# Substitutions in an antibody Fv designed against Derepression protein

The target was Derepression protein from Enterobacteriaceae.

Target sequence: MANRKQRQRRAQADRIHTQTEINRRLHRAHSLALFLPSDLHRLPYGPMPLWLPSVLDYIADDIGDIQRLLNQPAHTR

Starting Fv, numbered sequentially along each chain: VH: EVQLQQSGTVLARPGTSVKMSCKASGYTFTDYRMHWVKQRPGQGLEWIGSIKPEDGFTNYKQKFKGKAKLTAVTSASTAYMEVNSLTNEDSAVYYCTRRYRSGYFDYWGQGTLVTVSA VL: DIQMTQTTSSLSASLGDRVTIGCRASQDVNDELNWYQQKPDGAVRLLIYYADYLASGVPSRFSGSGSGTHFSLTISNLEQEDIGTYFCHQDFSFLFTFGSGTKLEIK

Folding the sequences together gives this model.
Amino acid sequence: MANRKQRQRRAQADRIHTQTEINRRLHRAHSLALFLPSDLHRLPYGPMPLWLPSVLDYIADDIGDIQRLLNQPAHTR
Amino acid sequence: EVQLQQSGTVLARPGTSVKMSCKASGYTFTDYRMHWVKQRPGQGLEWIGSIKPEDGFTNYKQKFKGKAKLTAVTSASTAYMEVNSLTNEDSAVYYCTRRYRSGYFDYWGQGTLVTVSA
Amino acid sequence: DIQMTQTTSSLSASLGDRVTIGCRASQDVNDELNWYQQKPDGAVRLLIYYADYLASGVPSRFSGSGSGTHFSLTISNLEQEDIGTYFCHQDFSFLFTFGSGTKLEIK
Repeated sequence: MANRKQRQRRAQADRIHTQTEINRRLHRAHSLALFLPSDLHRLPYGPMPLWLPSVLDYIADDIGDIQRLLNQPAHTR
Repeated sequence: EVQLQQSGTVLARPGTSVKMSCKASGYTFTDYRMHWVKQRPGQGLEWIGSIKPEDGFTNYKQKFKGKAKLTAVTSASTAYMEVNSLTNEDSAVYYCTRRYRSGYFDYWGQGTLVTVSA
Repeated sequence: DIQMTQTTSSLSASLGDRVTIGCRASQDVNDELNWYQQKPDGAVRLLIYYADYLASGVPSRFSGSGSGTHFSLTISNLEQEDIGTYFCHQDFSFLFTFGSGTKLEIK
């Protein structure tokens, strides 16, 4: 059986891993969203661009995964 | 275990359509998006598009919009792709693959070979 | 579009060798870079995700490294079963792109 100090190291490693995954998703979602206003301002008037629903869907997936990671019990990792 | 079982080889004539299937098992079908990838003989992998089985929302690479149609039947845990107006350029192996949440393609079907010949 | 470049299209190596396959992205993809193996029969599996995480069931002789625009896959102690084609893939953008592949053969 792992001793108390070894279990504390594993618990800290799990927290760091989860934080790293959350930051990875935040970085991607933020990067994609950051350029949307300027990209949209360059578009000619007309129908909604075909890529816009896709990029919003991708950002939404990142946010959903962040929520899952935040609500995940540390032990299940 | 997660498995993606694809329909068999298709020999088709130019100008016709083909509809292929990808049956999923070992997980909750509606929790994950299904993606489709094309590989021409001796060439690399090209992403076609994806479908969210829960509500049918689709994304397509621009060149495949109108060329490929993605659908899903949740009661059968099966995704479908139809490729229309077939030409020699459509001769390829087509893979379905599951995307793990917001990440990577963690499980792949065995591929469906489509050969288009006059 | 983010273009993924694998300069080496084909590579021959001997059993037991250490092999490194490179992949370059045309713009920063952070660590959103994955590696897939395609066996000669066409079967595809995930090897590495997030640039350096080993996928479940993949032998520890496989490893990945890199971030930003330069990435590599390393196979230590090459085995016969490692024959196949290796593809990098970026999923930073919703428009997923793959490298052209590096075919690995045992001489």

All structures and binding outcomes described here came from computational prediction, not measurement.

## VH Asp55→Asn/Arg99→Pro

This variant was computed to be strongly unfavorable relative to its parent, the starting Fv, and could not be placed reliably on the target. VH Asp55 had made no steady contact, whereas VH Arg99 had hydrogen-bonded to and packed against target Tyr58, despite the like charge of target Arg28 nearby. Proline cannot supply that bond and restricts the loop backbone, making it the likelier cause.

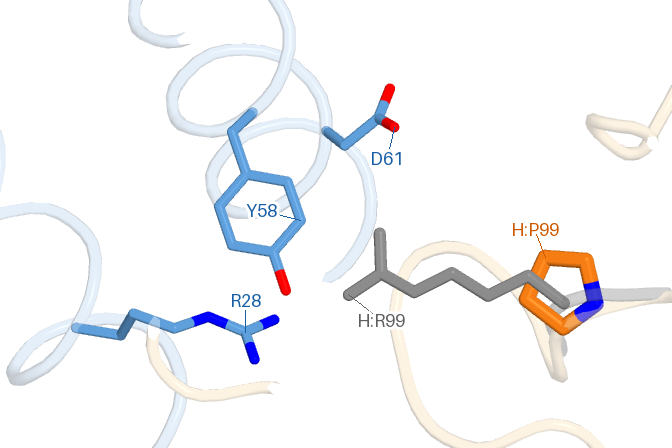
VH Arg99→Pro overlaid on the parent pose near target Arg28, Tyr58 and Asp61, with the old side chain gray, the new one orange and target residues blue. Only one of the repeated predictions is pictured each time, with dashes for its possible hydrogen bonds; a bond that most other predictions lack is treated as absent in the text.

## VH Phe57→Met/Asn59→Thr/Tyr100→Gly

These substitutions were predicted to destabilize the complex greatly, leaving its geometry uncertain. VH Phe57 had rested on target Pro53 and Asp57, and VH Asn59 had hydrogen-bonded to target Ser54 and Asp57, which the shorter threonine might not reach. VH Tyr100 had no steady contact, but glycine may have loosened CDR-H3.

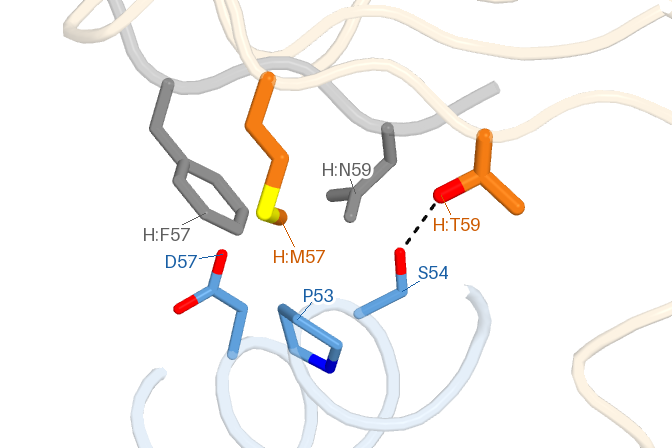
VH Phe57→Met/Asn59→Thr beside target Pro53, Ser54 and Asp57.

## VH Asn59→Asp/Arg99→Leu

By the model, this pair made the Fv far less likely to bind. No dependable pose emerged, but the parent suggested two costs. Aspartate at VH 59 would replace a hydrogen-bond donor with a negative charge beside target Asp57, and leucine at VH 99 could not hydrogen-bond to target Tyr58.

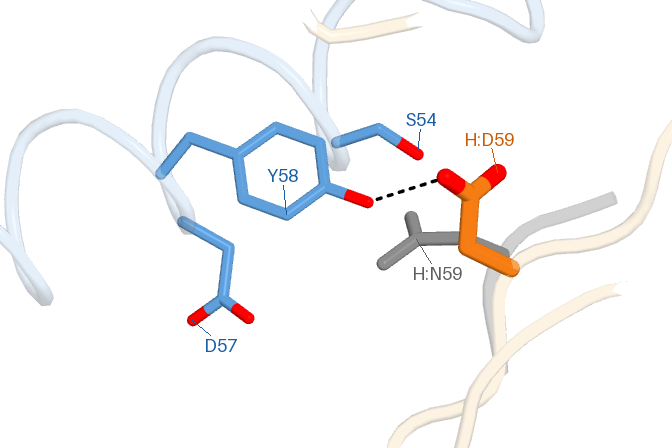
VH Asn59→Asp with target Ser54, Asp57 and Tyr58.

## VH Tyr32→His and VL Asn30→Phe/Tyr50→Trp

This combination was computed to be favorable and became the parent. VL Tyr50 had packed against target Arg24 and hydrogen-bonded to Arg25. Tryptophan gave up that bond but spread across target His17, Thr20, Glu21 and Arg24. VL Phe30 lay against target His27, as asparagine had, and VH 32 made no steady contact in either form.

Nearby, VL Tyr49 gained a hydrogen bond to target His17, VL Phe92 exchanged target His27 for Leu32, and VL Glu32 stopped packing against target Arg24. Broader coverage of the helix by tryptophan plausibly helped, although no substitution was tested alone.

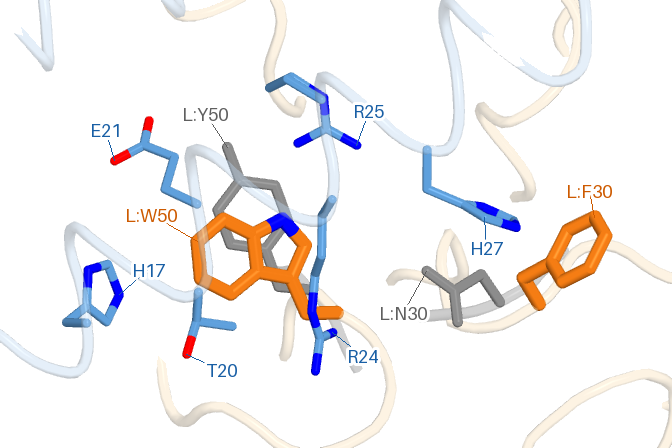
VL Asn30→Phe/Tyr50→Trp among target His17, Thr20, Glu21, Arg24, Arg25 and His27.

## VH Ser102→His and VL Asp91→Trp

A large destabilization was predicted for this variant, whose binding mode was unresolved. Both original residues had formed backbone hydrogen bonds with target Arg28. VH Ser102 had also bonded to target Asp65, while VL Asp91 had made a salt bridge with target Arg28 and a backbone bond to Tyr58. The rings probably crowded this polar cluster, which also lost a complementary charge.

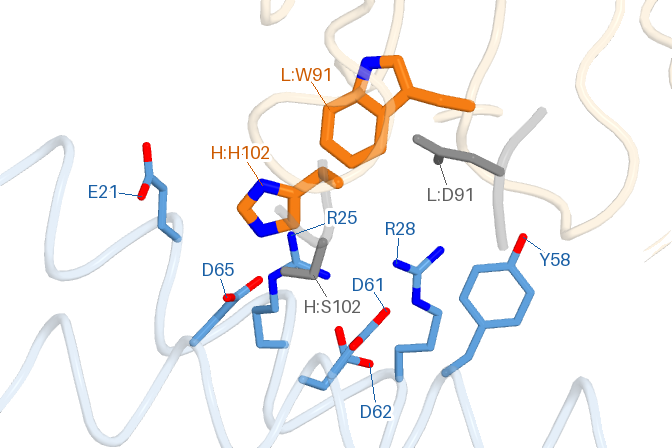
VH Ser102→His and VL Asp91→Trp around target Arg28, Tyr58 and Asp65.

## VH Met34→Ile/Tyr100→His and VL Tyr53→His

The model rated this variant much less likely to bind. VL Tyr53 had packed against target His17, whereas histidine only grazed target Arg24. VH 100 lost a marginal contact with target Arg68, and VH 34 still had no steady partner. VH Ser102 switched its hydrogen bond from target Asp65 to Arg25, and VH Arg101 paired with that aspartate. Lost aromatic packing and a rearranged CDR-H3 may both have contributed.

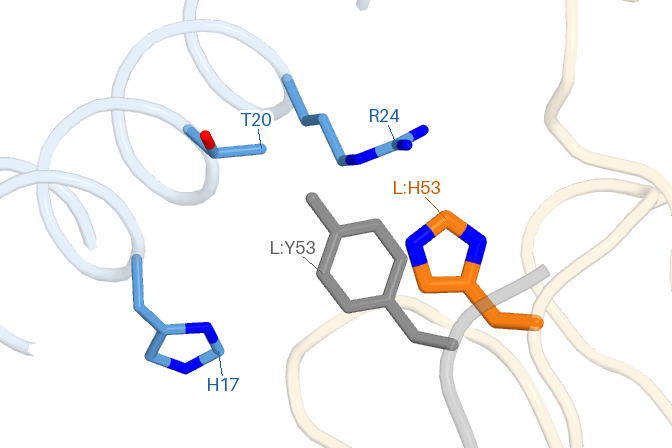
VL Tyr53→His near target His17, Thr20 and Arg24.

## VL Asp31→Gly/Phe94→Tyr

The pair was predicted to stabilize the complex and was carried forward. VL Asp31 had formed a salt bridge with target Arg24. Glycine bonded to that arginine through the backbone instead, and VL Glu32 took over the salt bridge, possibly making the aspartate dispensable. VL Tyr94 kept phenylalanine's packing against target Trp51, Ser54, Val55 and Tyr58, so its contacts revealed no separate benefit.

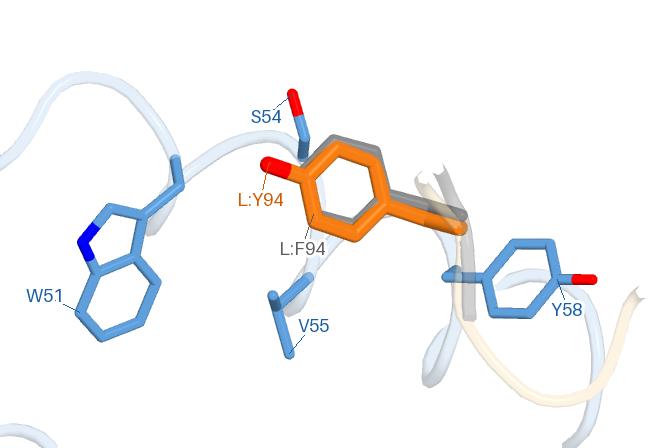
VL Phe94→Tyr against target Trp51, Ser54, Val55 and Tyr58.

## VL Gly31→Asp/Trp50→Tyr/Asp91→Gly

Against the new parent, this set was computed to be highly unfavorable, with no trustworthy pose. Two substitutions restored starting residues, giving up VL Gly31 at target Arg24 and the broad VL Trp50 ring. Because the starting Fv had accommodated both older residues, loss of the salt bridge from VL Asp91 to target Arg28 was the stronger suspect.

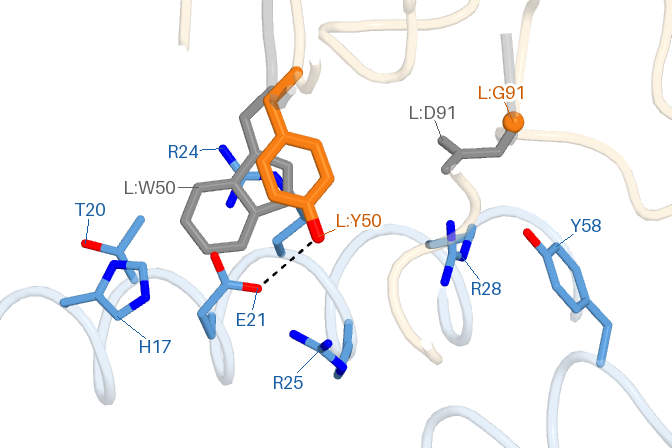
VL Trp50→Tyr/Asp91→Gly with target His17, Arg24, Arg28 and Tyr58.

## VH Ser102→Gly and VL Phe30→Leu

Binding was much less likely with these substitutions, by the model. VH Gly102 lost serine's hydrogen bonds to target Arg28 and Asp65 and only brushed Arg25 and Arg28. VL Leu30 still met target His27 but lacked the parent's backbone bond to Arg24, and VL Glu32 lost its salt bridge with target Arg25. New links from VH Tyr100 to target Glu21 and VH Arg101 to target Asp65 apparently did not compensate.

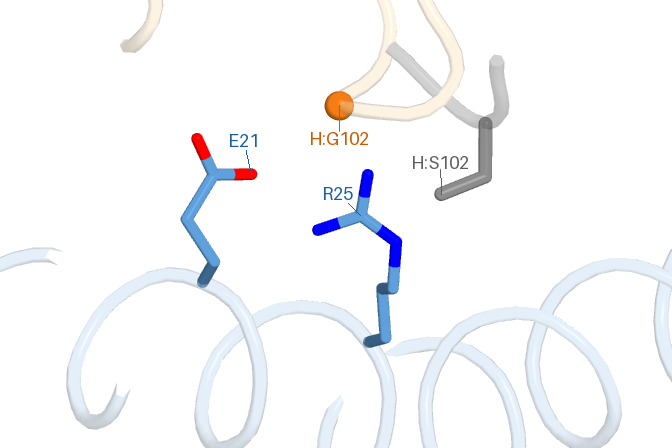
VH Ser102→Gly near target Glu21 and Arg25, with the parent overlaid on the variant's pose.

## VH Ser102→Gly and VL Tyr49→Ile/Ser93→Asn

This variant was predicted to be strongly destabilizing and had no well-defined placement. Glycine removed the hydroxyl facing target Asp65, while isoleucine replaced a framework tyrosine that had both packed against and hydrogen-bonded to target His17. Either loss probably mattered more than the change at VL Ser93, which had scarcely reached target Tyr58.

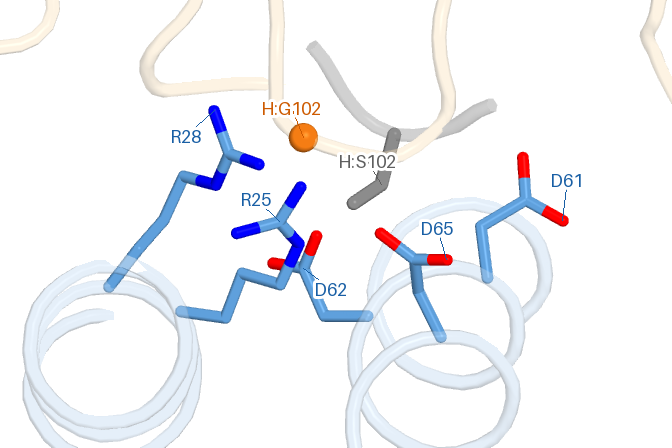
VH Ser102→Gly amid target Arg25, Arg28, Asp61, Asp62 and Asp65.

## VH Ser102→Gly and VL Phe96→Gly

The two glycines were computed to be very unfavorable. VH Gly102 kept the backbone bond to target Arg28 here but lost Asp65, and VL Gly96 no longer packed against target Tyr58. That tyrosine also lost its bond to VH Arg99, contacting VH Arg33 and Ser50 instead. Removing the phenyl ring may have left a gap that these contacts could not fill.

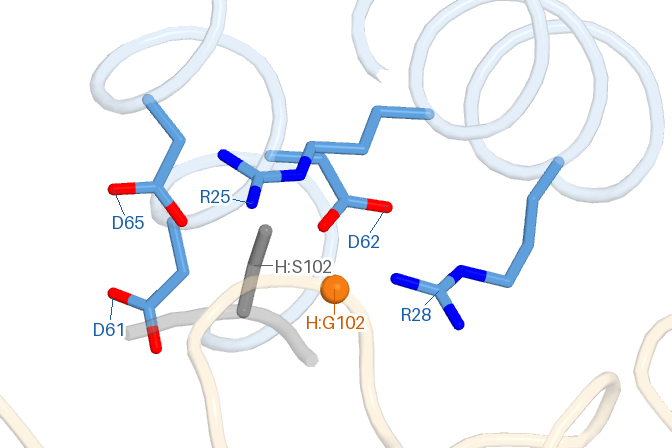
VH Ser102→Gly shown with target Arg25, Arg28, Asp61, Asp62 and Asp65.

## VL Phe30→Leu/Tyr49→Arg/Ser93→Gly

The model judged this variant far less likely to bind and did not settle on a pose. VL Phe30 had contacted target Arg24 and His27, and VL Tyr49 had engaged target His17. Losing both rings and adding positive charge near an arginine-rich helix could explain the result. VL Ser93 had made little contact, although glycine might have increased loop flexibility.

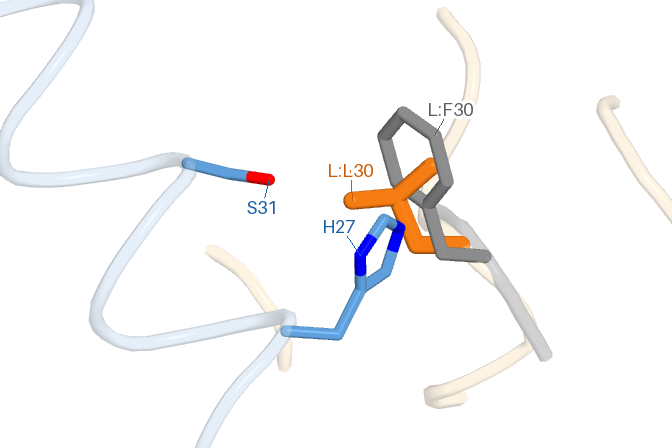
VL Phe30→Leu beside target His27 and Ser31.

## VH Tyr100→His and VL Trp50→Lys

Together, these substitutions were predicted to destabilize the complex severely, and the new contacts could not be assigned. VH Tyr100 had only skimmed target Glu21 and Arg68, whereas VL Trp50 had covered target His17, Thr20, Glu21 and Arg24. Lysine lacks that flat surface and may have been repelled by target Arg24 and Arg25.

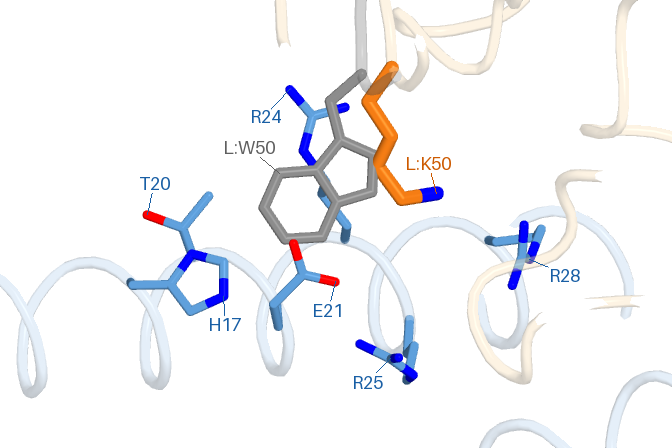
VL Trp50→Lys facing target His17, Thr20, Glu21, Arg24, Arg25 and Arg28.

## VL Gly31→Arg/Tyr94→Ser/Phe96→Asp

The computed effect was strongly unfavorable, and no reliable complex was obtained. Arginine at VL 31 would bring a like charge to target Arg24, glycine's former partner. VL Tyr94 and Phe96 had both packed against target Tyr58, with the former also covering target Trp51 and Val55. Small polar replacements probably suited this hydrophobic patch poorly.

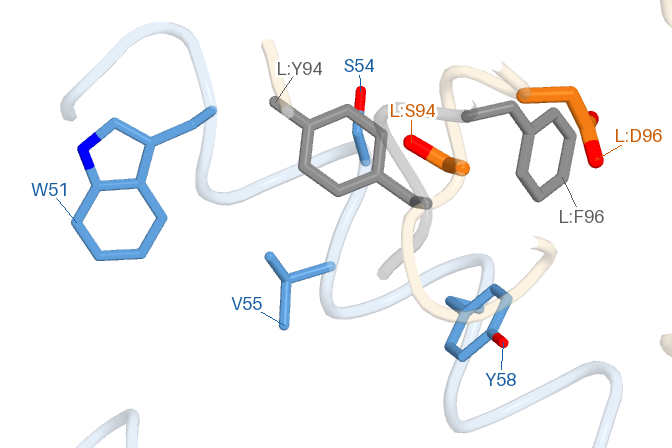
VL Tyr94→Ser/Phe96→Asp near target Trp51, Ser54, Val55 and Tyr58.

## VH Arg33→Gln/Phe57→Gly/Phe105→Leu

This variant was more likely to bind, by the model, and replaced the parent. VH Arg33 had formed salt bridges with target Asp57 and Asp61. Glutamine hydrogen-bonded to the latter, while VH Lys52 took over both bridges, preserving the charge pairing. VH Gly57 lost phenylalanine's contact with target Asp57, and VH Asn59 lost its bond to the same residue. VH 105 made no steady contact before or after, and VL Phe30 gained packing against target Phe35. The smaller side chains may have let the lysine approach, but their contributions were not separated.

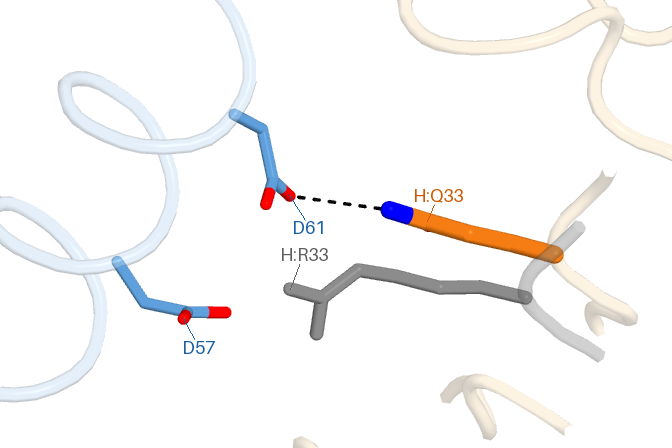
VH Arg33→Gln with target Asp57 and Asp61.

## Final design and what the predictions favored

The best design combined VH Tyr32→His/Arg33→Gln/Phe57→Gly/Phe105→Leu with VL Asn30→Phe/Asp31→Gly/Tyr50→Trp/Phe94→Tyr. It was predicted to be far more likely to bind than the starting Fv, with a confidently modelled interface.

Final Fv: VH: EVQLQQSGTVLARPGTSVKMSCKASGYTFTDHQMHWVKQRPGQGLEWIGSIKPEDGGTNYKQKFKGKAKLTAVTSASTAYMEVNSLTNEDSAVYYCTRRYRSGYLDYWGQGTLVTVSA VL: DIQMTQTTSSLSASLGDRVTIGCRASQDVFGELNWYQQKPDGAVRLLIYWADYLASGVPSRFSGSGSGTHFSLTISNLEQEDIGTYFCHQDFSYLFTFGSGTKLEIK

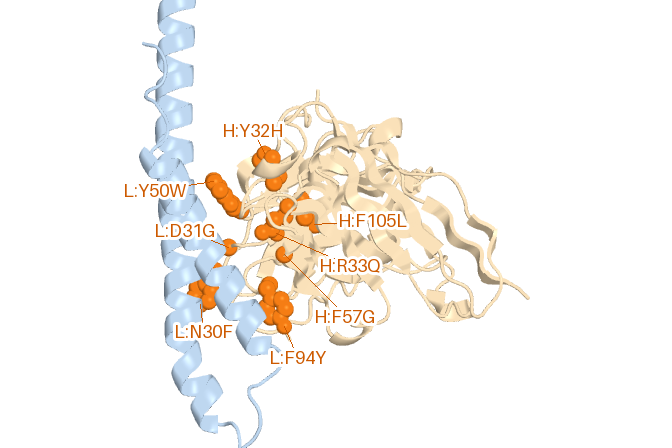
The final complex, with the target pale blue, the Fv pale orange and side chains differing from the start as orange spheres.

The predictions favored aromatic side chains along the target helices: VL Tyr49, Trp50 and Tyr53 around target His17, VL Phe30 and Phe92 between target His27 and Phe35, and VL Tyr94 and Phe96 around target Tyr58. They also favored complementary charges, with VL Glu32 and Asp91 facing the target's Arg24, Arg25 and Arg28 cluster, and VH Lys52 facing target Asp57 and Asp61. Hydrogen bonds came from small residues at VL 31 and VH 102, the latter a serine reaching target Asp65, and from the polar VH Gln33, Asn59 and Arg99.

The predictions disfavored variants that removed those VL rings, replaced VL Asp91 or VH Asn59, Arg99, Tyr100 or Ser102, or added positive charge near the target arginines. Since every variant carried several substitutions, these preferences for individual positions remained inferences.